Designing an antibody Fv against bacterial thioredoxin

Target, bacterial thioredoxin: MVIKITSVEQFDELINKNKVLVDFYADWCPPCRMIAPILEDVAKEVNNGVVIAKVDVDAHGSIAGRYNIFSIPTMILFEKGKEVRKQVGILPKDRLIAFIG

Starting design, numbered sequentially along each chain: VH: DVQLQESGPSLVKPSQTLSLTCSVTGDAIQFDVLSWIRKFPGNRLEYMGYVYNATFQYYNPSLKSRISITRDTSKNQYYLDLNSVTTEDTATYYCANMMLRYWGQGTLVTVSA VL: DIVLTQSPATLSVTPGNSVSLSCRASQSVEKPPHWYQQKSHESPRLLIKAKGQRLSGIPSRFSGSGSGTDFTLSINSVETEDFGMYFCQQRTIDGHTFGGGTKLEIK

The two are predicted to dock like this:
């Protein structure tokens, strides 16, 4: 299940306690809509402490600004509260699973 | 920081193709897609389009048959071609990131015989 | 197509007073517009995103409100640096539209 971020505090807690793949998106973004069902499928398949979350850049500009999100979709993998990898653009499911590692 | 800069001819003759380049400097890896916008002499803004890839793109319907947006990622450059221009295409042309937060300075293109 | 009509076309104000700039959509929209400022000889500057997020560095005197077809950019206690053009923009999966703009000038 992909967690929709509703606050900066929730976001900070999540990335500090978990390995988290974060999808930065906006509702008006067609490729963001394409990756959404792929992320839900990945969330069902990852079962080893990896959390999948999404951040609406129109609602959470402070989070998007912190990580210099200039294009969407952008996915960032977090470990121990720190950005480990960033992917600008969509990936097919297999590549996304490999990105998570 | 990221900087965007438009370049190209300032004068184009009617019926020719207007060709502009947007160069990105700074943290260019974060700029996968750029948008083109123009401002007419009466201060009206028009969103022209963007190209993400062959599947995801947007061209303003009023321009769809005349506009092409392409890129060269090895040069961090993005291109606008507008075919068959008329004097109605006289405008200041801007490139901007997909989210329209960062804009170039703009370049005035006059279409005149 | 959604048409955005901004009014008034020109608004003259003495610094220190508050103003409201109108953006009306031709049909009901599910999200408020983005708002931009453009000063003379400068590029447009995004002030407020569609869901009300003011960008970092934008003074708190700017705020956006409204729903349905009627949206407002409010500027409390206008300062001299606020004069210029203001545009609203609707972004949808089917298109991107700017309003015609409101010029804010010194009275």
């Amino acid at each position: 299940m992909v967690i929709k971020i509703t606050s900066v505090e929730q976001f900070d807690e999540l990335i500090n306690k978990n390995k988290v793949l974060v999808d930065f998106y906006a509702d008006w973004c067609p490729p963001c809509r394409m990756i959404a069902p792929i992320l839900e499928d990945v969330a069902k398949e990852v079962n080893n402490g990896v959390v999948i979350a999404k951040v609406d850049v129109d609602a959470h500009g402070s989070i998007a600004g912190r990580y210099n999100i200039f294009s969407i979709p952008t996915m960032i993998l977090f470990e121990k509260g720190k950005e480990v990898r960033k992917q600008v653009g969509i990936l097919p499911k297999d590549r996304l699973i490999a990105f998570i590692g | 920081d990221v900087q965007l800069q438009e370049s190209g001819p300032s004068l184009v003759k009617p019926s020719q193709t207007l060709s502009l380049t947007c160069s990105v400097t700074g943290d260019a890896i974060q700029f996968d897609v750029l948008s083109w916008i123009r401002k007419f002499p009466g201060n009206r803004l028009e969103y022209m389009g963007y190209v993400y890839n062959a599947t995801f793109q947007y061209y303003n319907p009023s321009l769809k048959s005349r506009i092409s947006i392409t890129r060269d990622t090895s040069k961090n450059q993005y291109y606008l071609d507008l075919n068959s221009v008329t004097t109605e295409d006289t405008a200041t042309y801007y490139c901007a990131n997909m989210m329209l937060r960062y804009w170039g300075q703009g370049t005035l293109v006059t279409v005149s015989a | 197509d959604i048409v955005l009509t901004q009014s008034p076309a020109t608004l003259s104000v003495t610094p220190g007073n508050s103003v409201s700039l109108s953006c009306r959509a031709s049909q009901s929209v599910e999200k408020p517009p983005h708002w931009y400022q453009q000063k003379s000889h400068e590029s447009p500057r995004l002030l407020i995103k569609a869901k009300g997020q003011r960008l970092s560095g934008i003074p708190s005197r700017f705020s956006g409100s409204g729903s349905g077809t009627d949206f407002t950019l409010s500027i409390n206690s206008v300062e001299t640096e606020d004069f210029g053009m203001y545009f609203c923009q609707q972004r949808t999966i089917d298109g991107h539209t700017f309003g015609g703009g409101t010029k804010l000038e010194i009275k």

All structures and binding outcomes here are computed predictions, and none has been measured in an assay.

1. Q: VH Phe31 rests against target Phe70, and VL Thr92 grazes target Trp28. What would you expect from mutating VH phenylalanine 31 to leucine and VL threonine 92 to tyrosine?

A: Expect weaker binding, so the starting design remains the current lead. The variant cannot be placed reliably on the target. Losing an aromatic partner for Phe70 or adding bulk near Trp28 could be responsible, but the trial does not separate them.

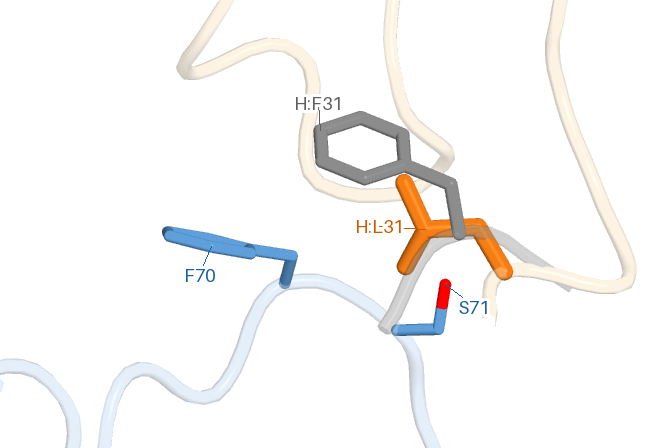
VH phenylalanine 31 to leucine near target Phe70 and Ser71, overlaid on the earlier pose, with the old side chain gray, the new one orange and target residues blue. The close-ups each come from a single predicted structure, whose polar contacts are dashed; a bond that most other predictions lack is treated as absent in the text.

2. Q: VH Gln30, in CDR-H1, makes a backbone hydrogen bond to target Ser71. If we mutate glutamine 30 to alanine, do we lose predicted affinity?

A: No, we are predicted to gain it, and this becomes the current lead. Ala30 has no steady contact with the target, and VH Phe31 loses its contact with target Phe70. The contacts do not explain the gain, though the glutamine side chain appears dispensable.

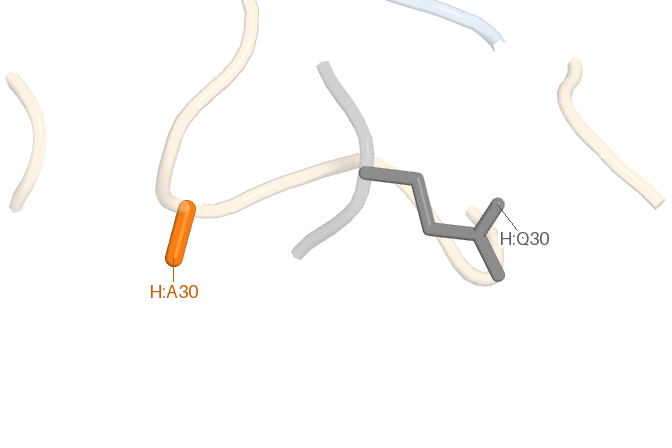
VH glutamine 30 to alanine, with the old binder overlaid on the new pose and no target residue near enough to draw.

3. Q: VL Lys31, in CDR-L1, forms salt bridges with target Asp27 and Asp56. Does mutating lysine 31 to asparagine improve predicted binding over the current lead?

A: Yes, predicted binding improves, and the mutation is carried forward. Asn31 hydrogen-bonds to target Asp27. VH Phe31, Asp32 and Met99 pick up contacts with target Phe70, Val88 and Ile69 respectively, while VL His96 leaves target Trp28. A short, neutral hydrogen-bond donor may be enough here because VL Lys51 already offers these aspartates a positive charge.

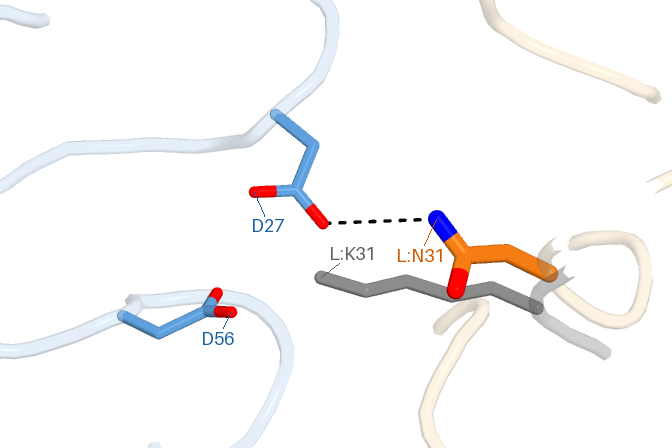
VL lysine 31 to asparagine, with target Asp27 and Asp56.

4. Q: VH Phe31 touches target Phe70, and VH Met99, in CDR-H3, lies against target Trp28, Val57, Ile69 and Phe70. What would you expect from mutating phenylalanine 31 to isoleucine and methionine 99 to arginine?

A: Expect much weaker binding, and the current lead stands. No dependable pose emerges. Putting a charged arginine among hydrophobic side chains is probably costly, although the loss of the ring at VH position 31 may also contribute.

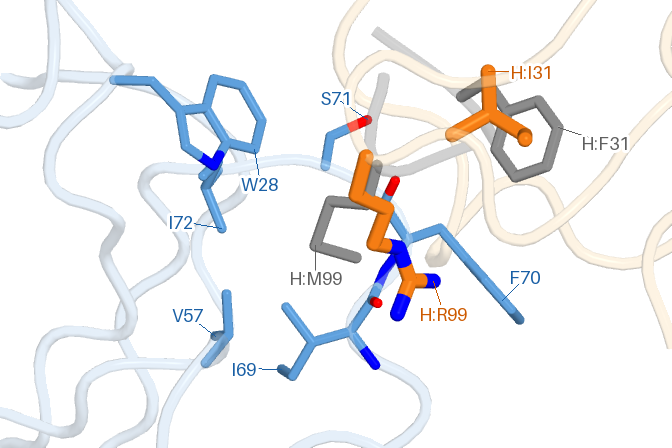
VH methionine 99 to arginine and phenylalanine 31 to isoleucine, overlaid on the earlier pose, with target Trp28, Val57 and Ile69 through Ile72.

5. Q: VH Asp32 sits against target Val88, and VH Met99 occupies the hydrophobic patch of target Trp28, Val57, Ile69 and Phe70. If we mutate aspartate 32 to glycine and methionine 99 to leucine, do we lose predicted affinity?

A: No, predicted affinity rises, and both mutations join the current lead. Leu99 keeps the methionine's partners and adds target Ile72, while Gly32 only brushes target Ser71 and Val88. VH Met98 now meets target Ser71, and VL Ala50 meets target Asp58. Leucine may fill the patch more snugly, and removing a charge beside Val88 may help, but neither mutation can be credited alone.

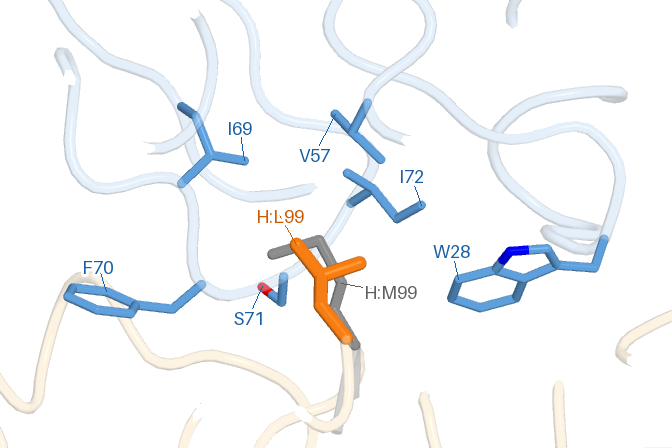
VH methionine 99 to leucine, with target Trp28, Val57 and Ile69 through Ile72.

6. Q: VH Leu99 contacts target Trp28, Val57, Ile69, Phe70 and Ile72, and VL Ala50, in CDR-L2, touches target Asp58. Does mutating VH leucine 99 to phenylalanine and VL alanine 50 to tyrosine improve predicted binding?

A: No, predicted binding declines sharply, and neither mutation is kept. The modelled complex has no trustworthy arrangement. Both mutations add large rings where the surfaces already meet, so crowding at either site is plausible.

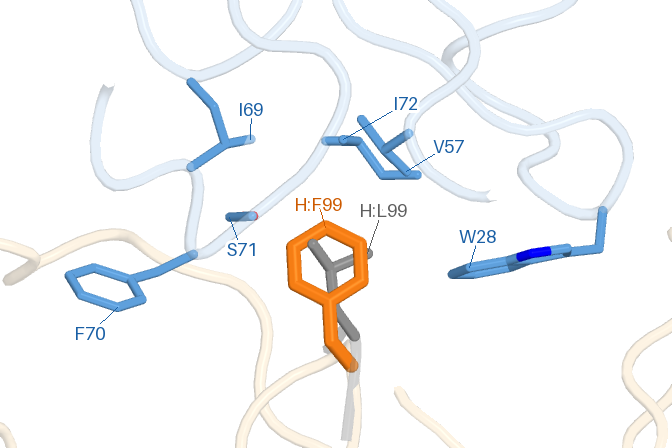
VH leucine 99 to phenylalanine, with target Trp28, Val57 and Ile69 through Ile72.

7. Q: VH Phe31 leans on target Phe70 and makes a backbone hydrogen bond to target Ser71, while VH Tyr50, in CDR-H2, grazes target Pro30. What would you expect from mutating phenylalanine 31 to tyrosine and tyrosine 50 to tryptophan?

A: Expect far weaker binding, leaving the current lead in place. The variant's position on the target is uncertain. The added hydroxyl or the larger tryptophan ring may not fit. Every replacement of VH Phe31 so far has come with a second mutation, so its own importance is unresolved.

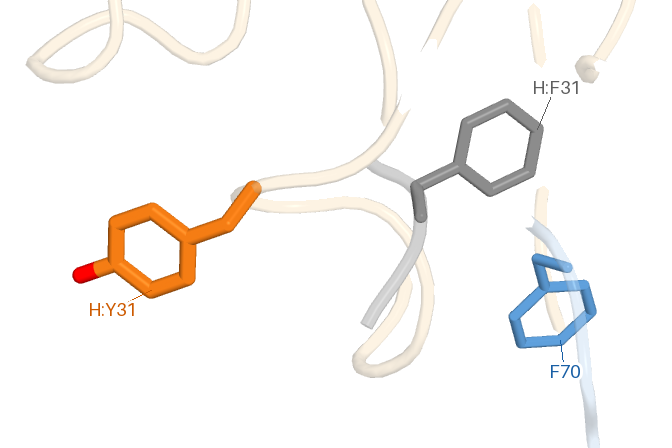
VH phenylalanine 31 to tyrosine, overlaid on the earlier pose, with target Phe70.

8. Q: VH Leu99 nestles among target Trp28, Val57, Ile69, Phe70 and Ile72. If we mutate leucine 99 to proline and change nothing else, do we lose predicted affinity?

A: Yes, predicted affinity falls steeply, and leucine stays. No reliable pose is found, and this time the loss belongs to position 99 alone. Proline lacks leucine's reach and restricts the backbone, so it probably underfills the patch, distorts CDR-H3, or both.

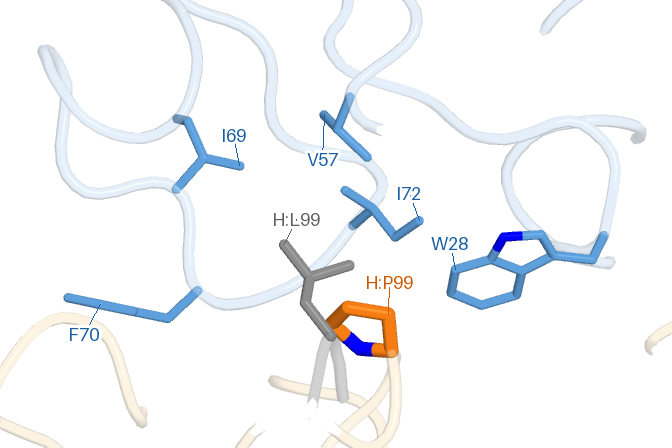
VH leucine 99 to proline, with target Trp28, Val57, Ile69, Phe70 and Ile72.

9. Q: VH Phe56, in CDR-H2, covers target Pro30, Pro31 and Met34, and VL Gln53, in CDR-L2, touches target Gly61. Does mutating VH phenylalanine 56 to proline and VL glutamine 53 to aspartate improve predicted binding?

A: No, predicted binding is much worse, and the current lead holds. Pro56 makes no steady target contact. Asp53 touches target His60, Gly61 and Ser62 and hydrogen-bonds to the Gly61 backbone. Among other shifts, VH Tyr52 leaves target Pro73, VL Asn31 loses its bond to target Asp27, and VL Glu30 comes near that like-charged residue. Uncovering the hydrophobic proline and methionine surface is a likely cost, though the new negative charge may share the blame.

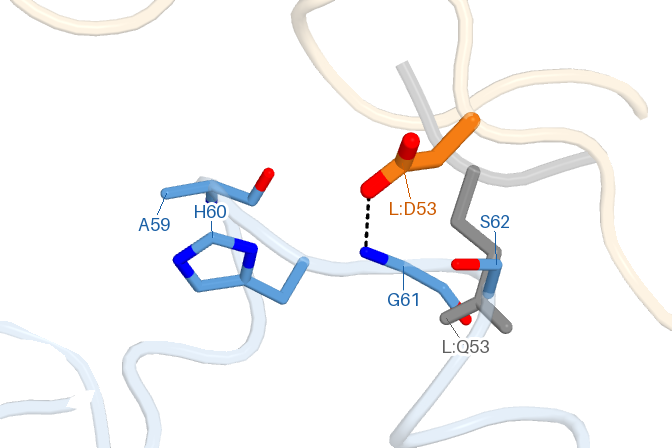
VL glutamine 53 to aspartate, with the old binder overlaid on the new pose and target Ala59 through Ser62.

10. Q: VL Asp94, in CDR-L3, has no steady contact with the target. What would you expect from mutating aspartate 94 to glutamate?

A: Expect roughly unchanged binding, and the current lead keeps its aspartate. Glu94 also stays clear of the target. Slightly lengthening a side chain of the same charge probably matters little when it has no partner.

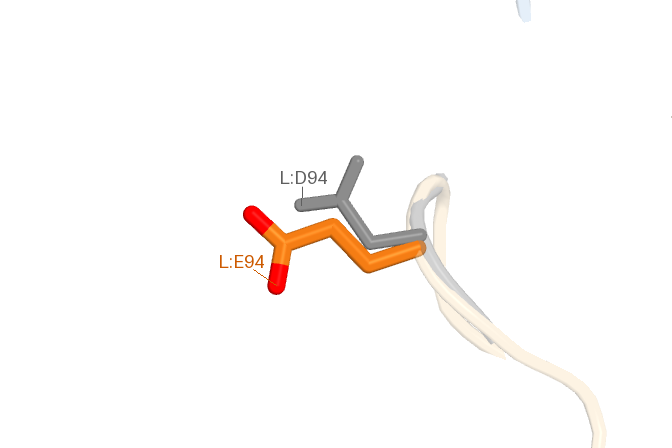
VL aspartate 94 to glutamate, with no target residue near enough to draw.

11. Q: VH Leu99 fills the patch running from target Trp28 to Ile72, and VL Arg91, in CDR-L3, also lies against Trp28. If we mutate VH leucine 99 to isoleucine and VL arginine 91 to glycine, do we lose predicted affinity?

A: Yes, the predicted loss is large, and both mutations are dropped. Ile99 retains only target Ile72, and Gly91 scarcely reaches Trp28. VL Lys51 loses its salt bridge to target Asp27, and VL Asn31 switches from that residue to target Asp56. Isoleucine branches closer to the backbone than leucine and may fit poorly, while glycine removes a side chain covering Trp28. Either could weaken the interface.

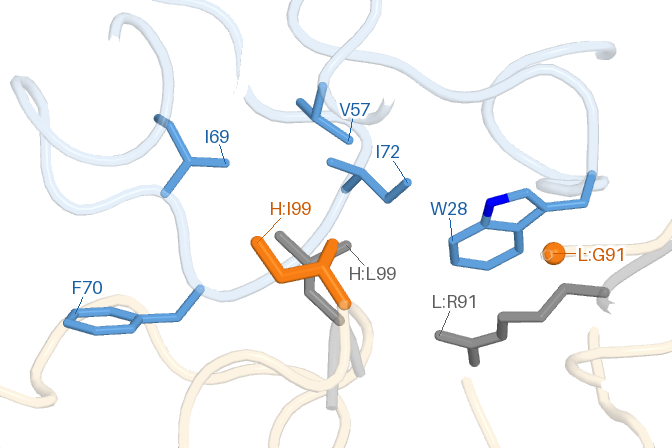
VH leucine 99 to isoleucine and VL arginine 91 to glycine, with target Trp28, Val57, Ile69, Phe70 and Ile72.

12. Q: VL Lys51, in CDR-L2, forms salt bridges with target Asp27 and Asp56 and lies along target Asp58 and Ala59. Does mutating lysine 51 to alanine improve predicted binding?

A: No, predicted binding drops heavily, so lysine remains. Ala51 has no lasting target contact. VL Asn31, Lys49 and Ile93 also lose contacts with target Asp27, Asp58 and Cys29 respectively. The long, positive side chain appears to anchor VL on this acidic surface, a role that alanine cannot fill.

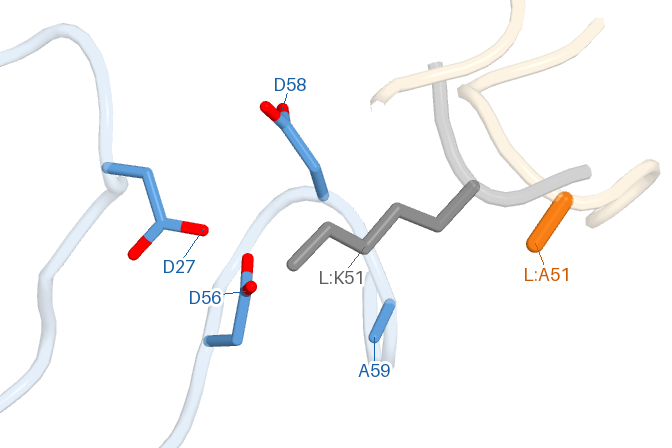
VL lysine 51 to alanine, with target Asp27, Asp56, Asp58 and Ala59.

13. Q: VH Phe56 rests on target Pro30, Pro31 and Met34, and VL Lys51 pairs with target Asp27 and Asp56. What would you expect from mutating both VH phenylalanine 56 and VL lysine 51 to tyrosine?

A: Expect much weaker binding, with no change of lead. Tyr56 keeps the phenylalanine's contacts. Tyr51 touches target Asp58 and Ala59 but forms no salt bridges, and the same additional VL contacts disappear as with alanine. That resemblance points to the missing positive charge as the likely cause, although the effect of Tyr56 is not isolated.

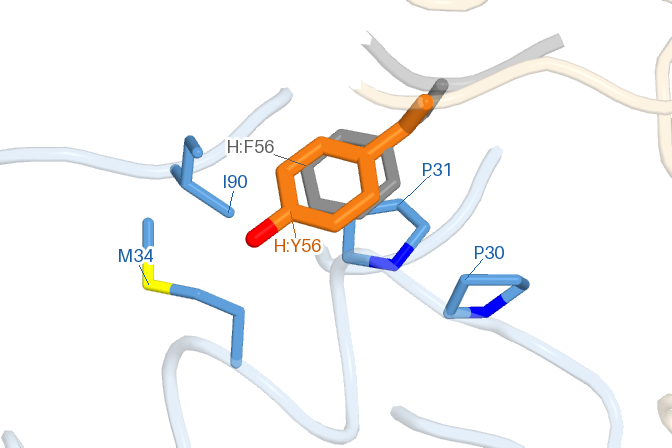
VH phenylalanine 56 to tyrosine, with target Pro30, Pro31, Met34 and Ile90.

14. Q: In CDR-H2, VH Tyr52 touches target Pro31 and Pro73 and hydrogen-bonds to the backbone of target Ile90, while VH Asn53 has no steady target contact. If we mutate tyrosine 52 to phenylalanine and asparagine 53 to aspartate, do we lose predicted affinity?

A: No, we gain predicted affinity, and this variant becomes the current lead. Phe52 gives up the hydrogen bond but keeps both prolines and settles against target Gly89 and Ile90. Asp53 stays off the target, and VH Asp27 gains contact with target Phe70. A ring without a hydroxyl may suit this largely nonpolar surface, but an indirect contribution from Asp53 cannot be excluded.

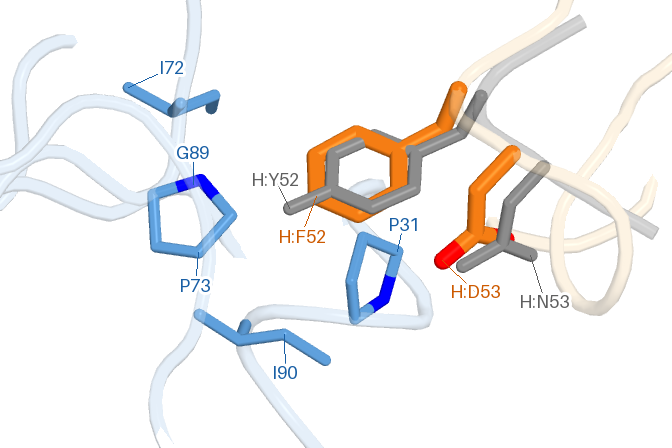
VH tyrosine 52 to phenylalanine and asparagine 53 to aspartate, with target Pro31, Ile72, Pro73, Gly89 and Ile90.

15. Q: VH Leu99 still contacts target Trp28, Val57, Ile69, Phe70 and Ile72. Does mutating leucine 99 to valine improve predicted binding?

A: No, predicted binding declines, and the current lead is retained. Val99 reaches only Trp28 and Ile72. VH Asp27 and Ala30 lose touch with target Phe70, and the backbone hydrogen bond to target Ser71 passes from VH Phe31 to VH Val33. Valine is hydrophobic but probably too short to span the patch.

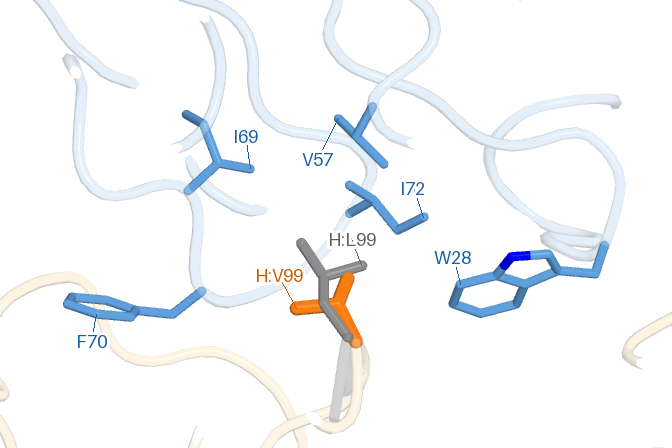
VH leucine 99 to valine, with target Trp28, Val57, Ile69, Phe70 and Ile72.

The best design overall comes from trial 14. It carries VH Ala30, Gly32, Phe52, Asp53 and Leu99 together with VL Asn31. It is predicted to bind far better than the starting design, and its interface is modelled with confidence.

Final design: VH: DVQLQESGPSLVKPSQTLSLTCSVTGDAIAFGVLSWIRKFPGNRLEYMGYVFDATFQYYNPSLKSRISITRDTSKNQYYLDLNSVTTEDTATYYCANMLLRYWGQGTLVTVSA VL: DIVLTQSPATLSVTPGNSVSLSCRASQSVENPPHWYQQKSHESPRLLIKAKGQRLSGIPSRFSGSGSGTDFTLSINSVETEDFGMYFCQQRTIDGHTFGGGTKLEIK

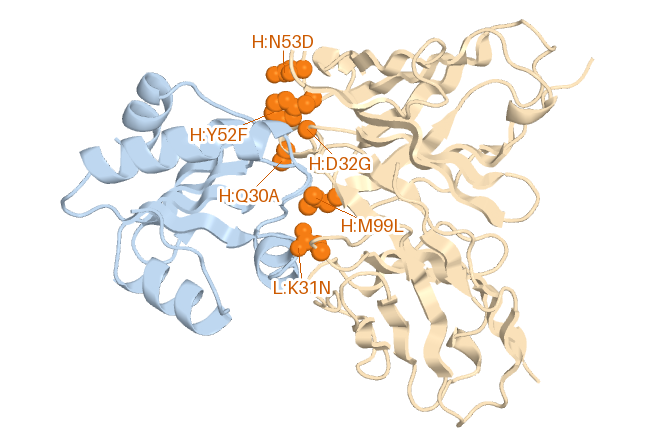
The final complex, with the target pale blue, the binder pale orange and side chains that differ from the start as orange spheres.

What does this target want from a binder? The predictions favor leucine at VH position 99, spanning the hydrophobic patch of target Trp28, Val57, Ile69, Phe70 and Ile72. Valine and proline each do worse on their own, and arginine, phenylalanine and isoleucine appear only in much poorer double mutants. Around this center, VH Met98 and VL Arg91, Ile93 and His96 cover target Trp28. VH Asn97 and Phe31 hydrogen-bond to the target's Phe70 and Ser71 stretch.

The predictions also favor aromatic rings at VH positions 52 and 56, over the nonpolar surface of target Pro30, Pro31, Met34, Pro73 and Ile90. At the acidic surface of target Asp27, Asp56 and Asp58, they favor lysine at VL position 51, supported by the framework residue VL Lys49, with neutral asparagine preferred to lysine at VL position 31. Small residues suit VH position 30 and, alongside Leu99, VH position 32.

The clearest things to avoid are removing the charge of VL Lys51 and shortening or stiffening VH Leu99. Paired mutations also suggest caution about proline at VH position 56, glycine at VL position 91, and larger rings where the surfaces already touch.